Minibinder mutations against the Vibrio cholerae agglutination protein

A phenylalanine sat in the middle of the target site, on a helical surface where leucines and tyrosines lay among charged and polar side chains. The target was the agglutination protein of Vibrio cholerae, possibly a single domain of it, and the binder was a helical miniprotein of 77 residues.

Target sequence: MDLTLQQKQFLADHVDSASKTVVSYRKQYQIGQRTLLDLLNTENELFEARKDYLDARYAEQYAKYRVMNASGNLLDALRVDIPQEWTAKVEY

Starting binder sequence: MSKEEIREEVEELLENNGVTDISEEELEKLEKMLAFALEEAEILGSEEIAERGIERISDLIELIAEAKRKKREKASQ

Predicted complex (target, then binder):
């Protein structure tokens, strides 16, 4: 596993922090204490953090299987695990 | 999905929820969210991920619609 534990933790922590900020900003928007644009910027930051994590995990998986799949089975080896929290319904 | 198709999808979601008074900048950010959700699903090869992403954006638009409705009701008092 070539992705360092520190890198994985940093990226996962960023997704978690962005998620919590989104939850807070949605509540603030609903009570009139946050602009819609502020909320949408925060929502976009969460998606960017998730993309950064996914890209890093995808690159890690590709590196692991590259040598094992020199005979042309590379596509089967590039499957990336999806964190379950990303597929869960978001509570508002 | 093309940029034009993404905008049409977002505009349809907004219309279906009765959302008005959305700025071009705000619309563009909603489009970016849908574009990212579709890209994520393509990378992961999962239609379920795409469906969940669209559902999240629809839920967000419903939240926006409710907040705007409440603001209009308060202003008319």
């Amino acid at each position: 596993m070539d992705l360092t534990l520190q890198q994985k933790q940093f990226l996962a922590d960023h997704v978690d922090s962005a998620s919590k900020t989104v939850v807070s900003y949605r509540k603030q928007y609903q009570i009139g204490q946050r602009t819609l644009l502020d909320l949408l910027n925060t929502e976009n930051e969460l998606f960017e953090a998730r993309k950064d994590y996914l890209d890093a995990r995808y690159a890690e998986q590709y590196a692991k299987y590259r040598v094992m799949n020199a005979s042309g089975n590379l596509l089967d080896a590039l499957r990336v695990d999806i964190p379950q929290e990303w597929t869960a319904k978001v509570e508002y | 999905m093309s940029k034009e198709e993404i905008r049409e999808e977002v505009e349809e979601l907004l219309e279906n929820n009765g959302v008005t008074d959305i700025s071009e900048e705000e619309l563009e950010k909603l489009e970016k969210m849908l574009a990212f959700a579709l890209e994520e699903a393509e990378i992961l090869g999962s239609e379920e991920i795409a469906e969940r992403g669209i559902e999240r954006i629809s839920d967000l638009i419903e939240l926006i619609a409710e907040a705007k409705r409440k603001k209009r009701e308060k202003a008319s008092q």

Every structure and binding effect described here was predicted by computation, not measured. Mutations always refer to the binder, which met the target through its second and third helices. Each step was made on the best design so far and compared with it.

Step 1. Arg56Met, in helix 3, was predicted to be severely damaging. The arginine had hydrogen-bonded to the backbone of target Trp86 and rested against target Val90, and without it the binder could not be placed reliably. Its polar head seemed to be worth keeping despite the nearby positive charge of target Arg50.

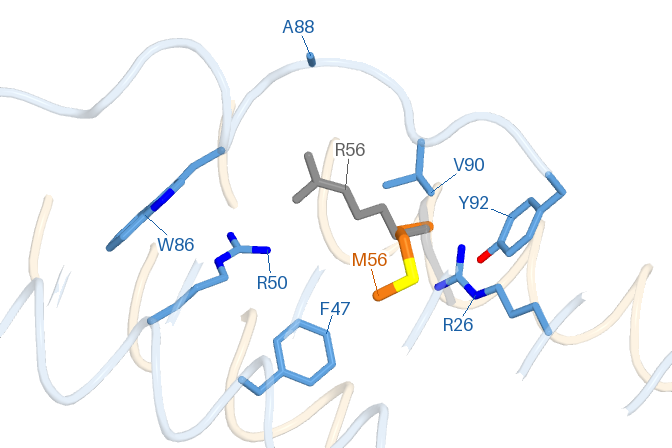
Arg56Met overlaid on the earlier pose near target Arg50, Trp86 and Val90, with the old side chain gray, the new one orange and target residues blue. In every panel, a dashed line is a polar contact in that particular model; the text follows the consensus of the predictions, so the two can differ.

Step 2. With Lys32Glu, Arg56Pro, Leu63Ala and Ile64Leu, the modelled interface deteriorated sharply. No dependable complex emerged. Possible causes included a proline inside helix 3, reversal of the charge paired with target Glu48, and loss of bulk against target Tyr29.

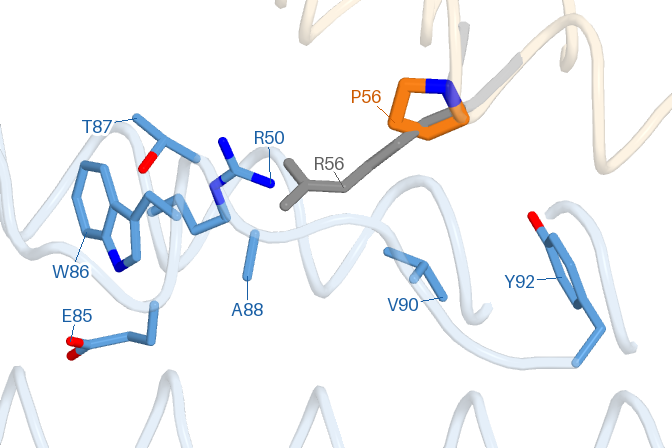
Arg56Pro overlaid on the earlier pose near target Arg50, Trp86 and Val90.

Step 3. Lys29Met, Glu40Gln, Glu55Lys and Leu60Met were together predicted to be highly damaging. The binder's position became uncertain. The old side chains had supplied a hydrogen bond to target Asn41 and salt bridges to target Arg50 and Lys89, but their separate worth could not be judged.

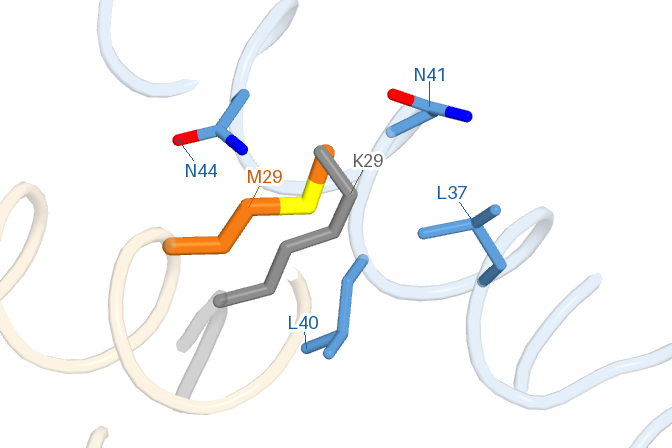
Lys29Met beside target Leu37, Leu40, Asn41 and Asn44.

Step 4. Lys29Asn alone made the modelled interface deteriorate greatly. This helix 2 lysine had lain along target Leu37 and Leu40 and hydrogen-bonded to target Asn41. The variant had no trustworthy placement, perhaps because asparagine lacks the long hydrocarbon stem that lets lysine cover leucines while reaching a polar partner.

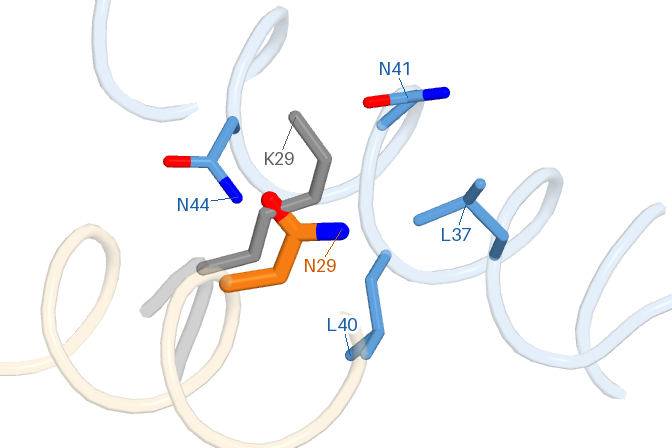
Lys29Asn overlaid on the earlier pose beside target Leu37, Leu40 and Asn41.

Step 5. The combination of Lys29Ala, Glu55Ile and Leu60Phe was predicted to be very damaging. It left the arrangement of the complex unresolved. Losing binder Lys29 may have been enough, although the step also removed the salt bridge to target Lys89 and enlarged the side chain facing target Glu43.

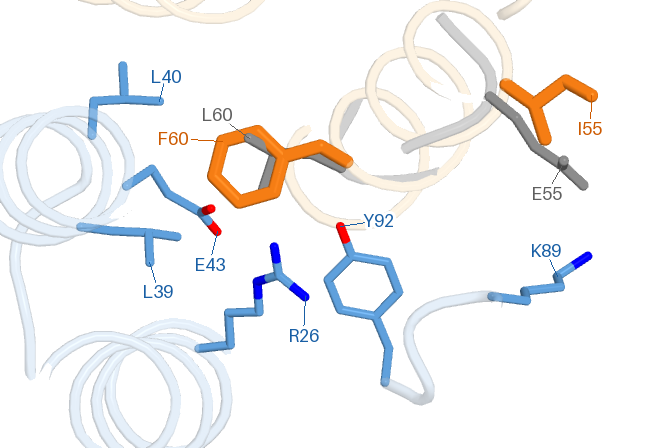
Leu60Phe and Glu55Ile overlaid on the earlier pose near target Glu43, Lys89 and Tyr92.

Step 6. After Glu40Asp, Leu44Glu, Arg56Tyr and Ile64Leu, the modelled interface deteriorated severely. As with the earlier replacements of binder Arg56, no reliable fit was found. Putting a charge where binder Leu44 had touched the nonpolar target residues Leu54, Val80 and Ile82 may have added to the cost.

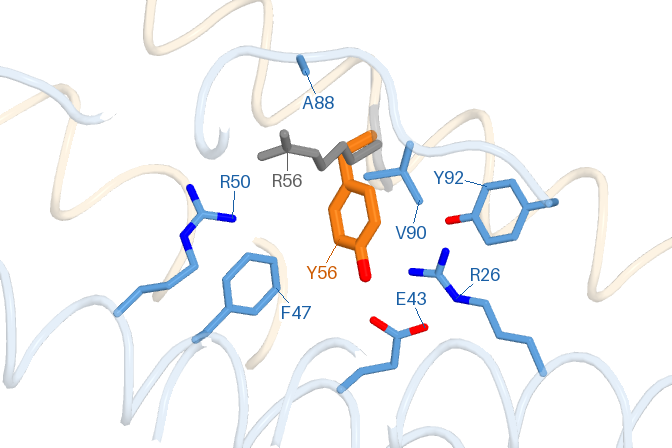
Arg56Tyr overlaid on the earlier pose near target Glu43, Phe47 and Arg50.

Step 7. Met33Ile improved the modelled interface and was carried forward. In the middle of helix 2, isoleucine touched target Glu43 and Phe47 just as methionine had. Elsewhere, binder Arg56 exchanged its hydrogen bond to target Trp86 for a salt bridge with target Glu43, and binder Ile49 reached target Thr87. The stiffer, branched side chain may have seated the helix better.

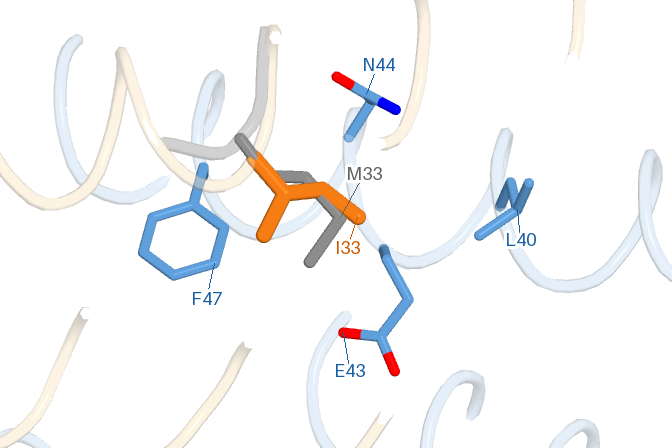
Met33Ile among target Leu40, Glu43, Asn44 and Phe47.

Step 8. Ile57Val was predicted to be tolerated, with no real gain, and was not kept. Neither side chain at this helix 3 position made steady contact with the target. Some peripheral packing on target Tyr58, Ile82 and Thr87 disappeared at little apparent cost.

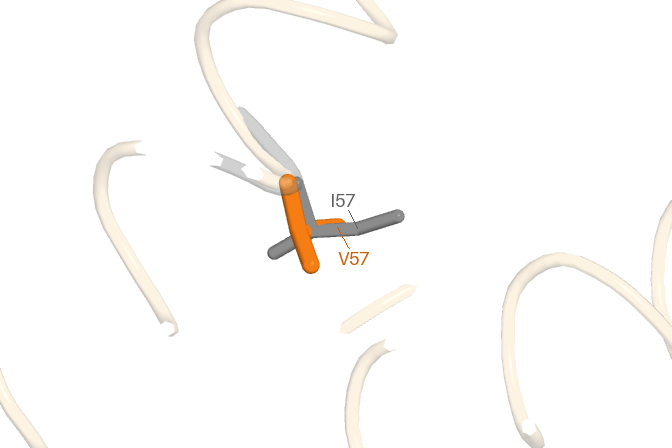
Ile57Val, with no target residue near enough to be drawn.

Step 9. Ile33Tyr, Glu40Tyr, Ile43Glu and Leu44Glu caused the modelled interface to deteriorate steeply. Binder Tyr33 still reached target Phe47, but the salt bridge from position 40 to target Arg50 was gone. The new glutamates found partners in target Lys51 and Tyr58, yet both lay close to target Asp55, where repulsion plausibly offset those gains.

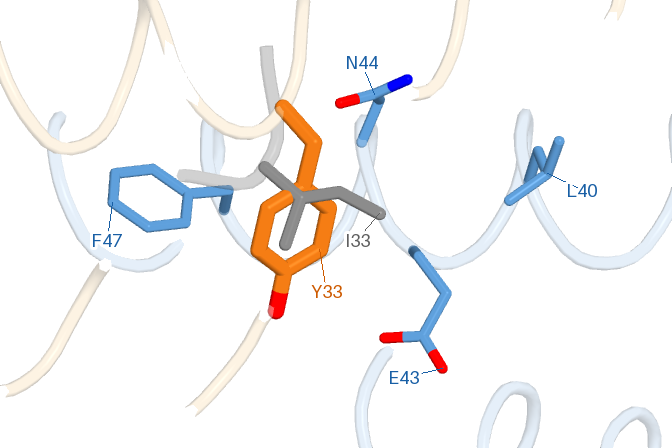
Ile33Tyr beside target Glu43, Asn44 and Phe47.

Step 10. Lys32Glu, Glu39Arg, Ile43Val and Asp59Asn were predicted to be damaging as a set. Binder Glu39 had formed a salt bridge with target Lys51, whereas arginine, sharing the lysine's charge, found no lasting contact. Binder Lys29 also lost packing on target Leu37 and Asn41. Either loss could have outweighed the new contacts of binder Glu32 and Val43.

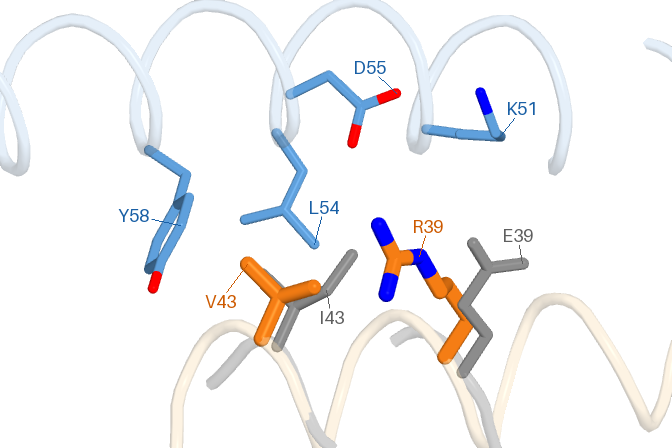
Ile43Val and Glu39Arg near target Lys51, Leu54, Asp55 and Tyr58.

Step 11. With Lys32Gln, Arg52Glu and Arg56Asp, the modelled interface deteriorated drastically. The binder no longer had a well-defined position. Its Arg56 had paired with target Glu43 and leaned on target Phe47, and a short, acidic aspartate would probably repel the first and cover little of the second. The other mutations may also have contributed.

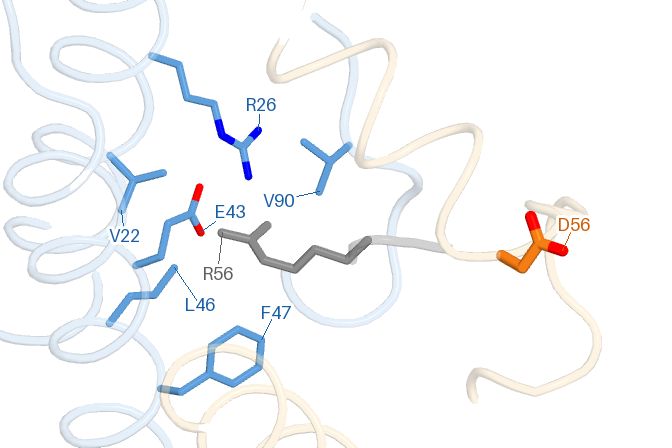
Arg56Asp overlaid on the earlier pose near target Arg26, Glu43 and Phe47.

Step 12. Phe36Ile, Glu40Gln and Leu63Phe were predicted to be advantageous, and all were carried forward. Binder Ile36 stayed against target Phe47 and Glu48 and added target Lys51. Binder Gln40 gave up the salt bridge to target Arg50 but hydrogen-bonded to target Asp55, a partner better suited to an amide than to another acid. On helix 3, Phe63 remained against target Arg26, Tyr29 and Gln30 while trading target Tyr92 for Leu39. This step alone could not divide the credit.

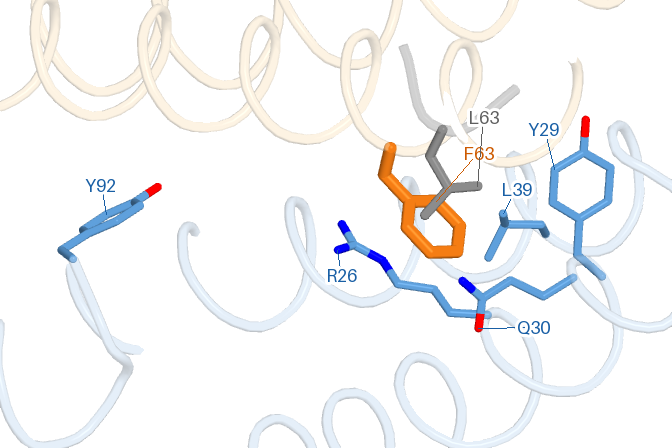
Leu63Phe among target Arg26, Tyr29, Gln30, Leu39 and Tyr92.

Step 13. Leu44Tyr, Asp59Glu and Ala67Gln left the modelled interface about as good as before and were not retained. Binder Tyr44 hydrogen-bonded to target Asp55, and binder Glu59 formed a salt bridge with target Arg26. Some packing on target Phe47, Arg50 and Leu54 was lost elsewhere, which may have cancelled the polar gains.

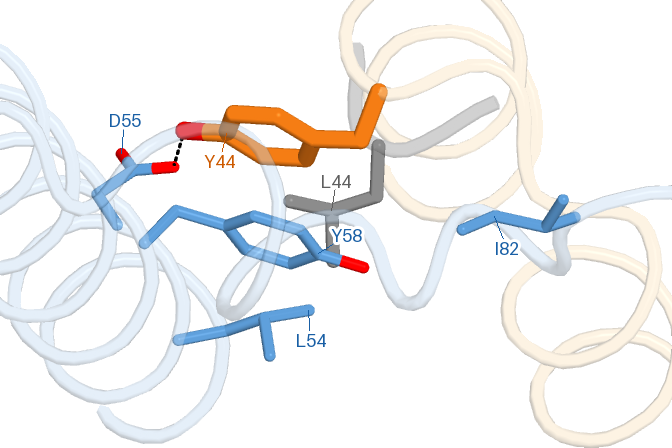
Leu44Tyr near target Leu54, Asp55, Tyr58 and Ile82.

Step 14. Leu44His was predicted to be tolerated, and the best design so far stayed as it was. Histidine kept the contact with target Tyr58, swapped target Ile82 for Leu54 and hydrogen-bonded to target Asp55. The end of helix 2 thus appeared to accept a polar ring, though some packing on target Phe47 again slipped away.

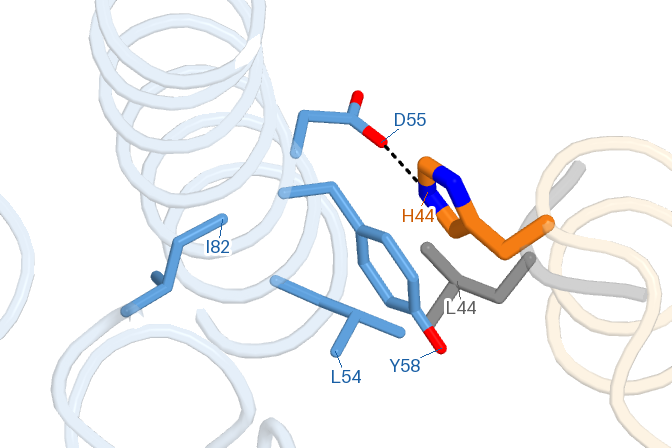
Leu44His near target Leu54, Asp55, Tyr58 and Ile82.

Step 15. Under Ile22Val, Glu39Gln, Ser46Ala and Arg52Ser, the modelled interface deteriorated. The first three positions had little or no contact with the target. Binder Arg52, however, had hydrogen-bonded to target Thr87 and the backbone of target Tyr92, and the much shorter serine reached neither. That made it the likeliest cause, although it was not tested alone.

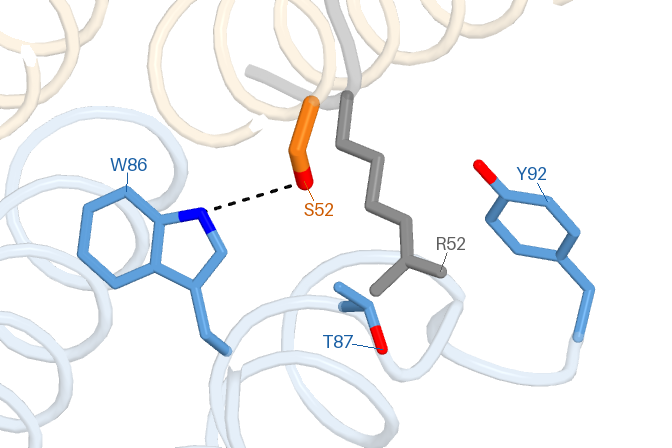
Arg52Ser near target Trp86, Thr87 and Tyr92.

Step 16. Leu44Phe, Arg52His and Ile57Val were predicted to be roughly neutral and were not adopted. Binder Phe44 lay against target Leu54 and Tyr58, with no polar group to offer target Asp55. Binder His52 still touched target Thr87, and binder Val57 still touched target Phe47. The arginine's hydrogen bonds therefore seemed dispensable in this combination.

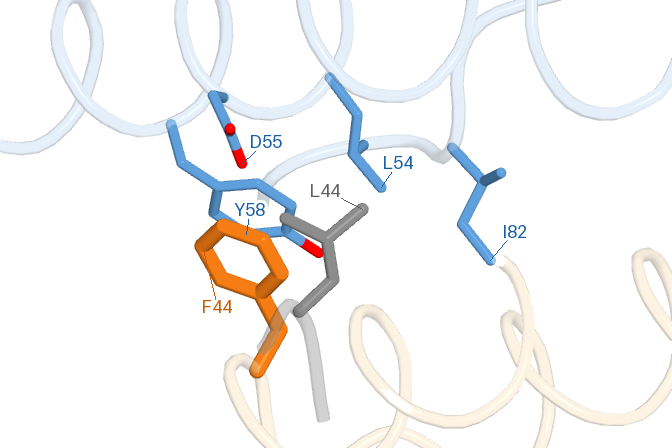
Leu44Phe near target Leu54, Asp55, Tyr58 and Ile82.

Step 17. Phe63Leu, a return to the starting residue, was predicted to be damaging. Leucine retained target Arg26, Tyr29 and Gln30 but missed target Leu39, and binder Lys71 lost its hydrogen bond to the backbone of target Tyr29. This isolated one mutation from step 12 and suggested that the larger ring filled this patch better.

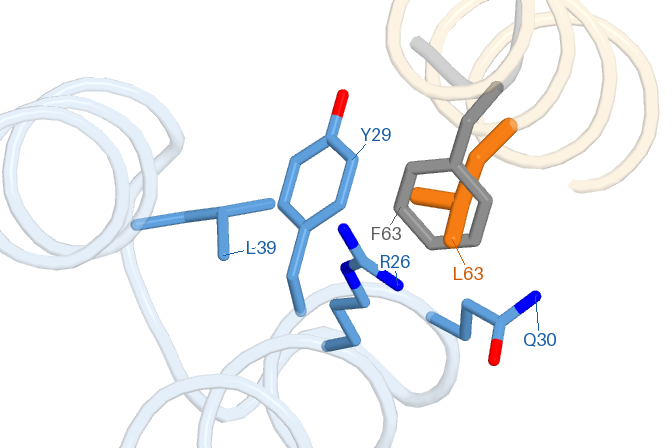
Phe63Leu among target Arg26, Tyr29, Gln30 and Leu39.

Step 18. With Asn16Glu, Leu44Tyr, Ser46Asp and Ile57Val, the modelled interface improved, and the set was kept. Binder Tyr44 lay against target Leu54 and Tyr58 and hydrogen-bonded to target Asp55. In the adjoining loop, binder Asp46 hydrogen-bonded to target Tyr58, where serine had made no steady contact. Binder Val57 stayed on target Phe47, while binder Glu16 did not engage the target. Since Leu44Tyr and Ile57Val had appeared in neutral steps, the loop bond may have tipped the balance, but no variant isolated it.

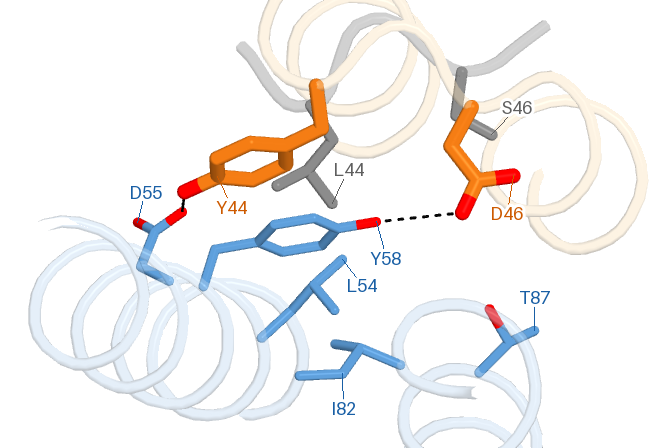
Leu44Tyr and Ser46Asp near target Leu54, Asp55 and Tyr58.

The design from step 18 was the best overall, with a confidently modelled interface that was greatly improved over the start. It carried Asn16Glu, Met33Ile, Phe36Ile, Glu40Gln, Leu44Tyr, Ser46Asp, Ile57Val and Leu63Phe.

Final binder sequence: MSKEEIREEVEELLEENGVTDISEEELEKLEKILAIALEQAEIYGDEEIAERGIERVSDLIEFIAEAKRKKREKASQ

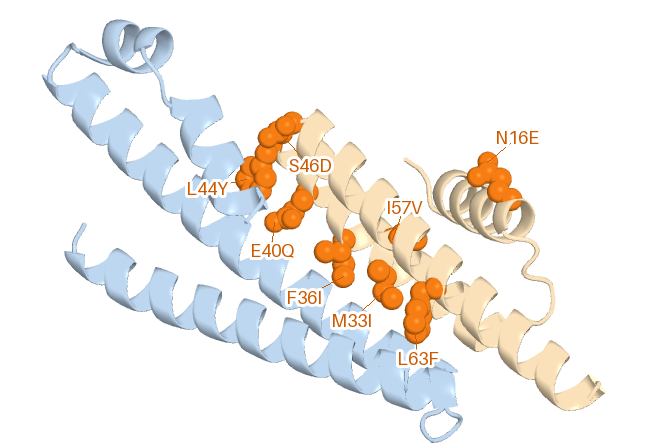
The whole final complex, with the target pale blue, the binder pale orange and side chains that differ from the start as orange spheres.

The predictions favored a binder that surrounded target Phe47 with branched nonpolar side chains, at positions 33, 36 and 57, and set an aromatic ring at position 63 against target Tyr29 and Leu39. Of these binder residues, Ile33 and Phe63 had the support of single mutations. So did the long, basic Lys29, which spanned target Leu40 and Asn41, and Arg56, which ended up against target Phe47 and Arg50. Around target Leu54, Asp55 and Tyr58, the favored design had uncharged hydrogen-bonding side chains at binder positions 40 and 44 and an acceptor at loop position 46, though this evidence came from combined mutations.

The predictions disfavored every replacement tried for binder Lys29 or Arg56, as well as a return to leucine at position 63. Less certainly, they argued against glutamates at binder positions 43 and 44 beside target Asp55, a positive charge at position 39 facing target Lys51, and a side chain at position 52 too short to reach the target.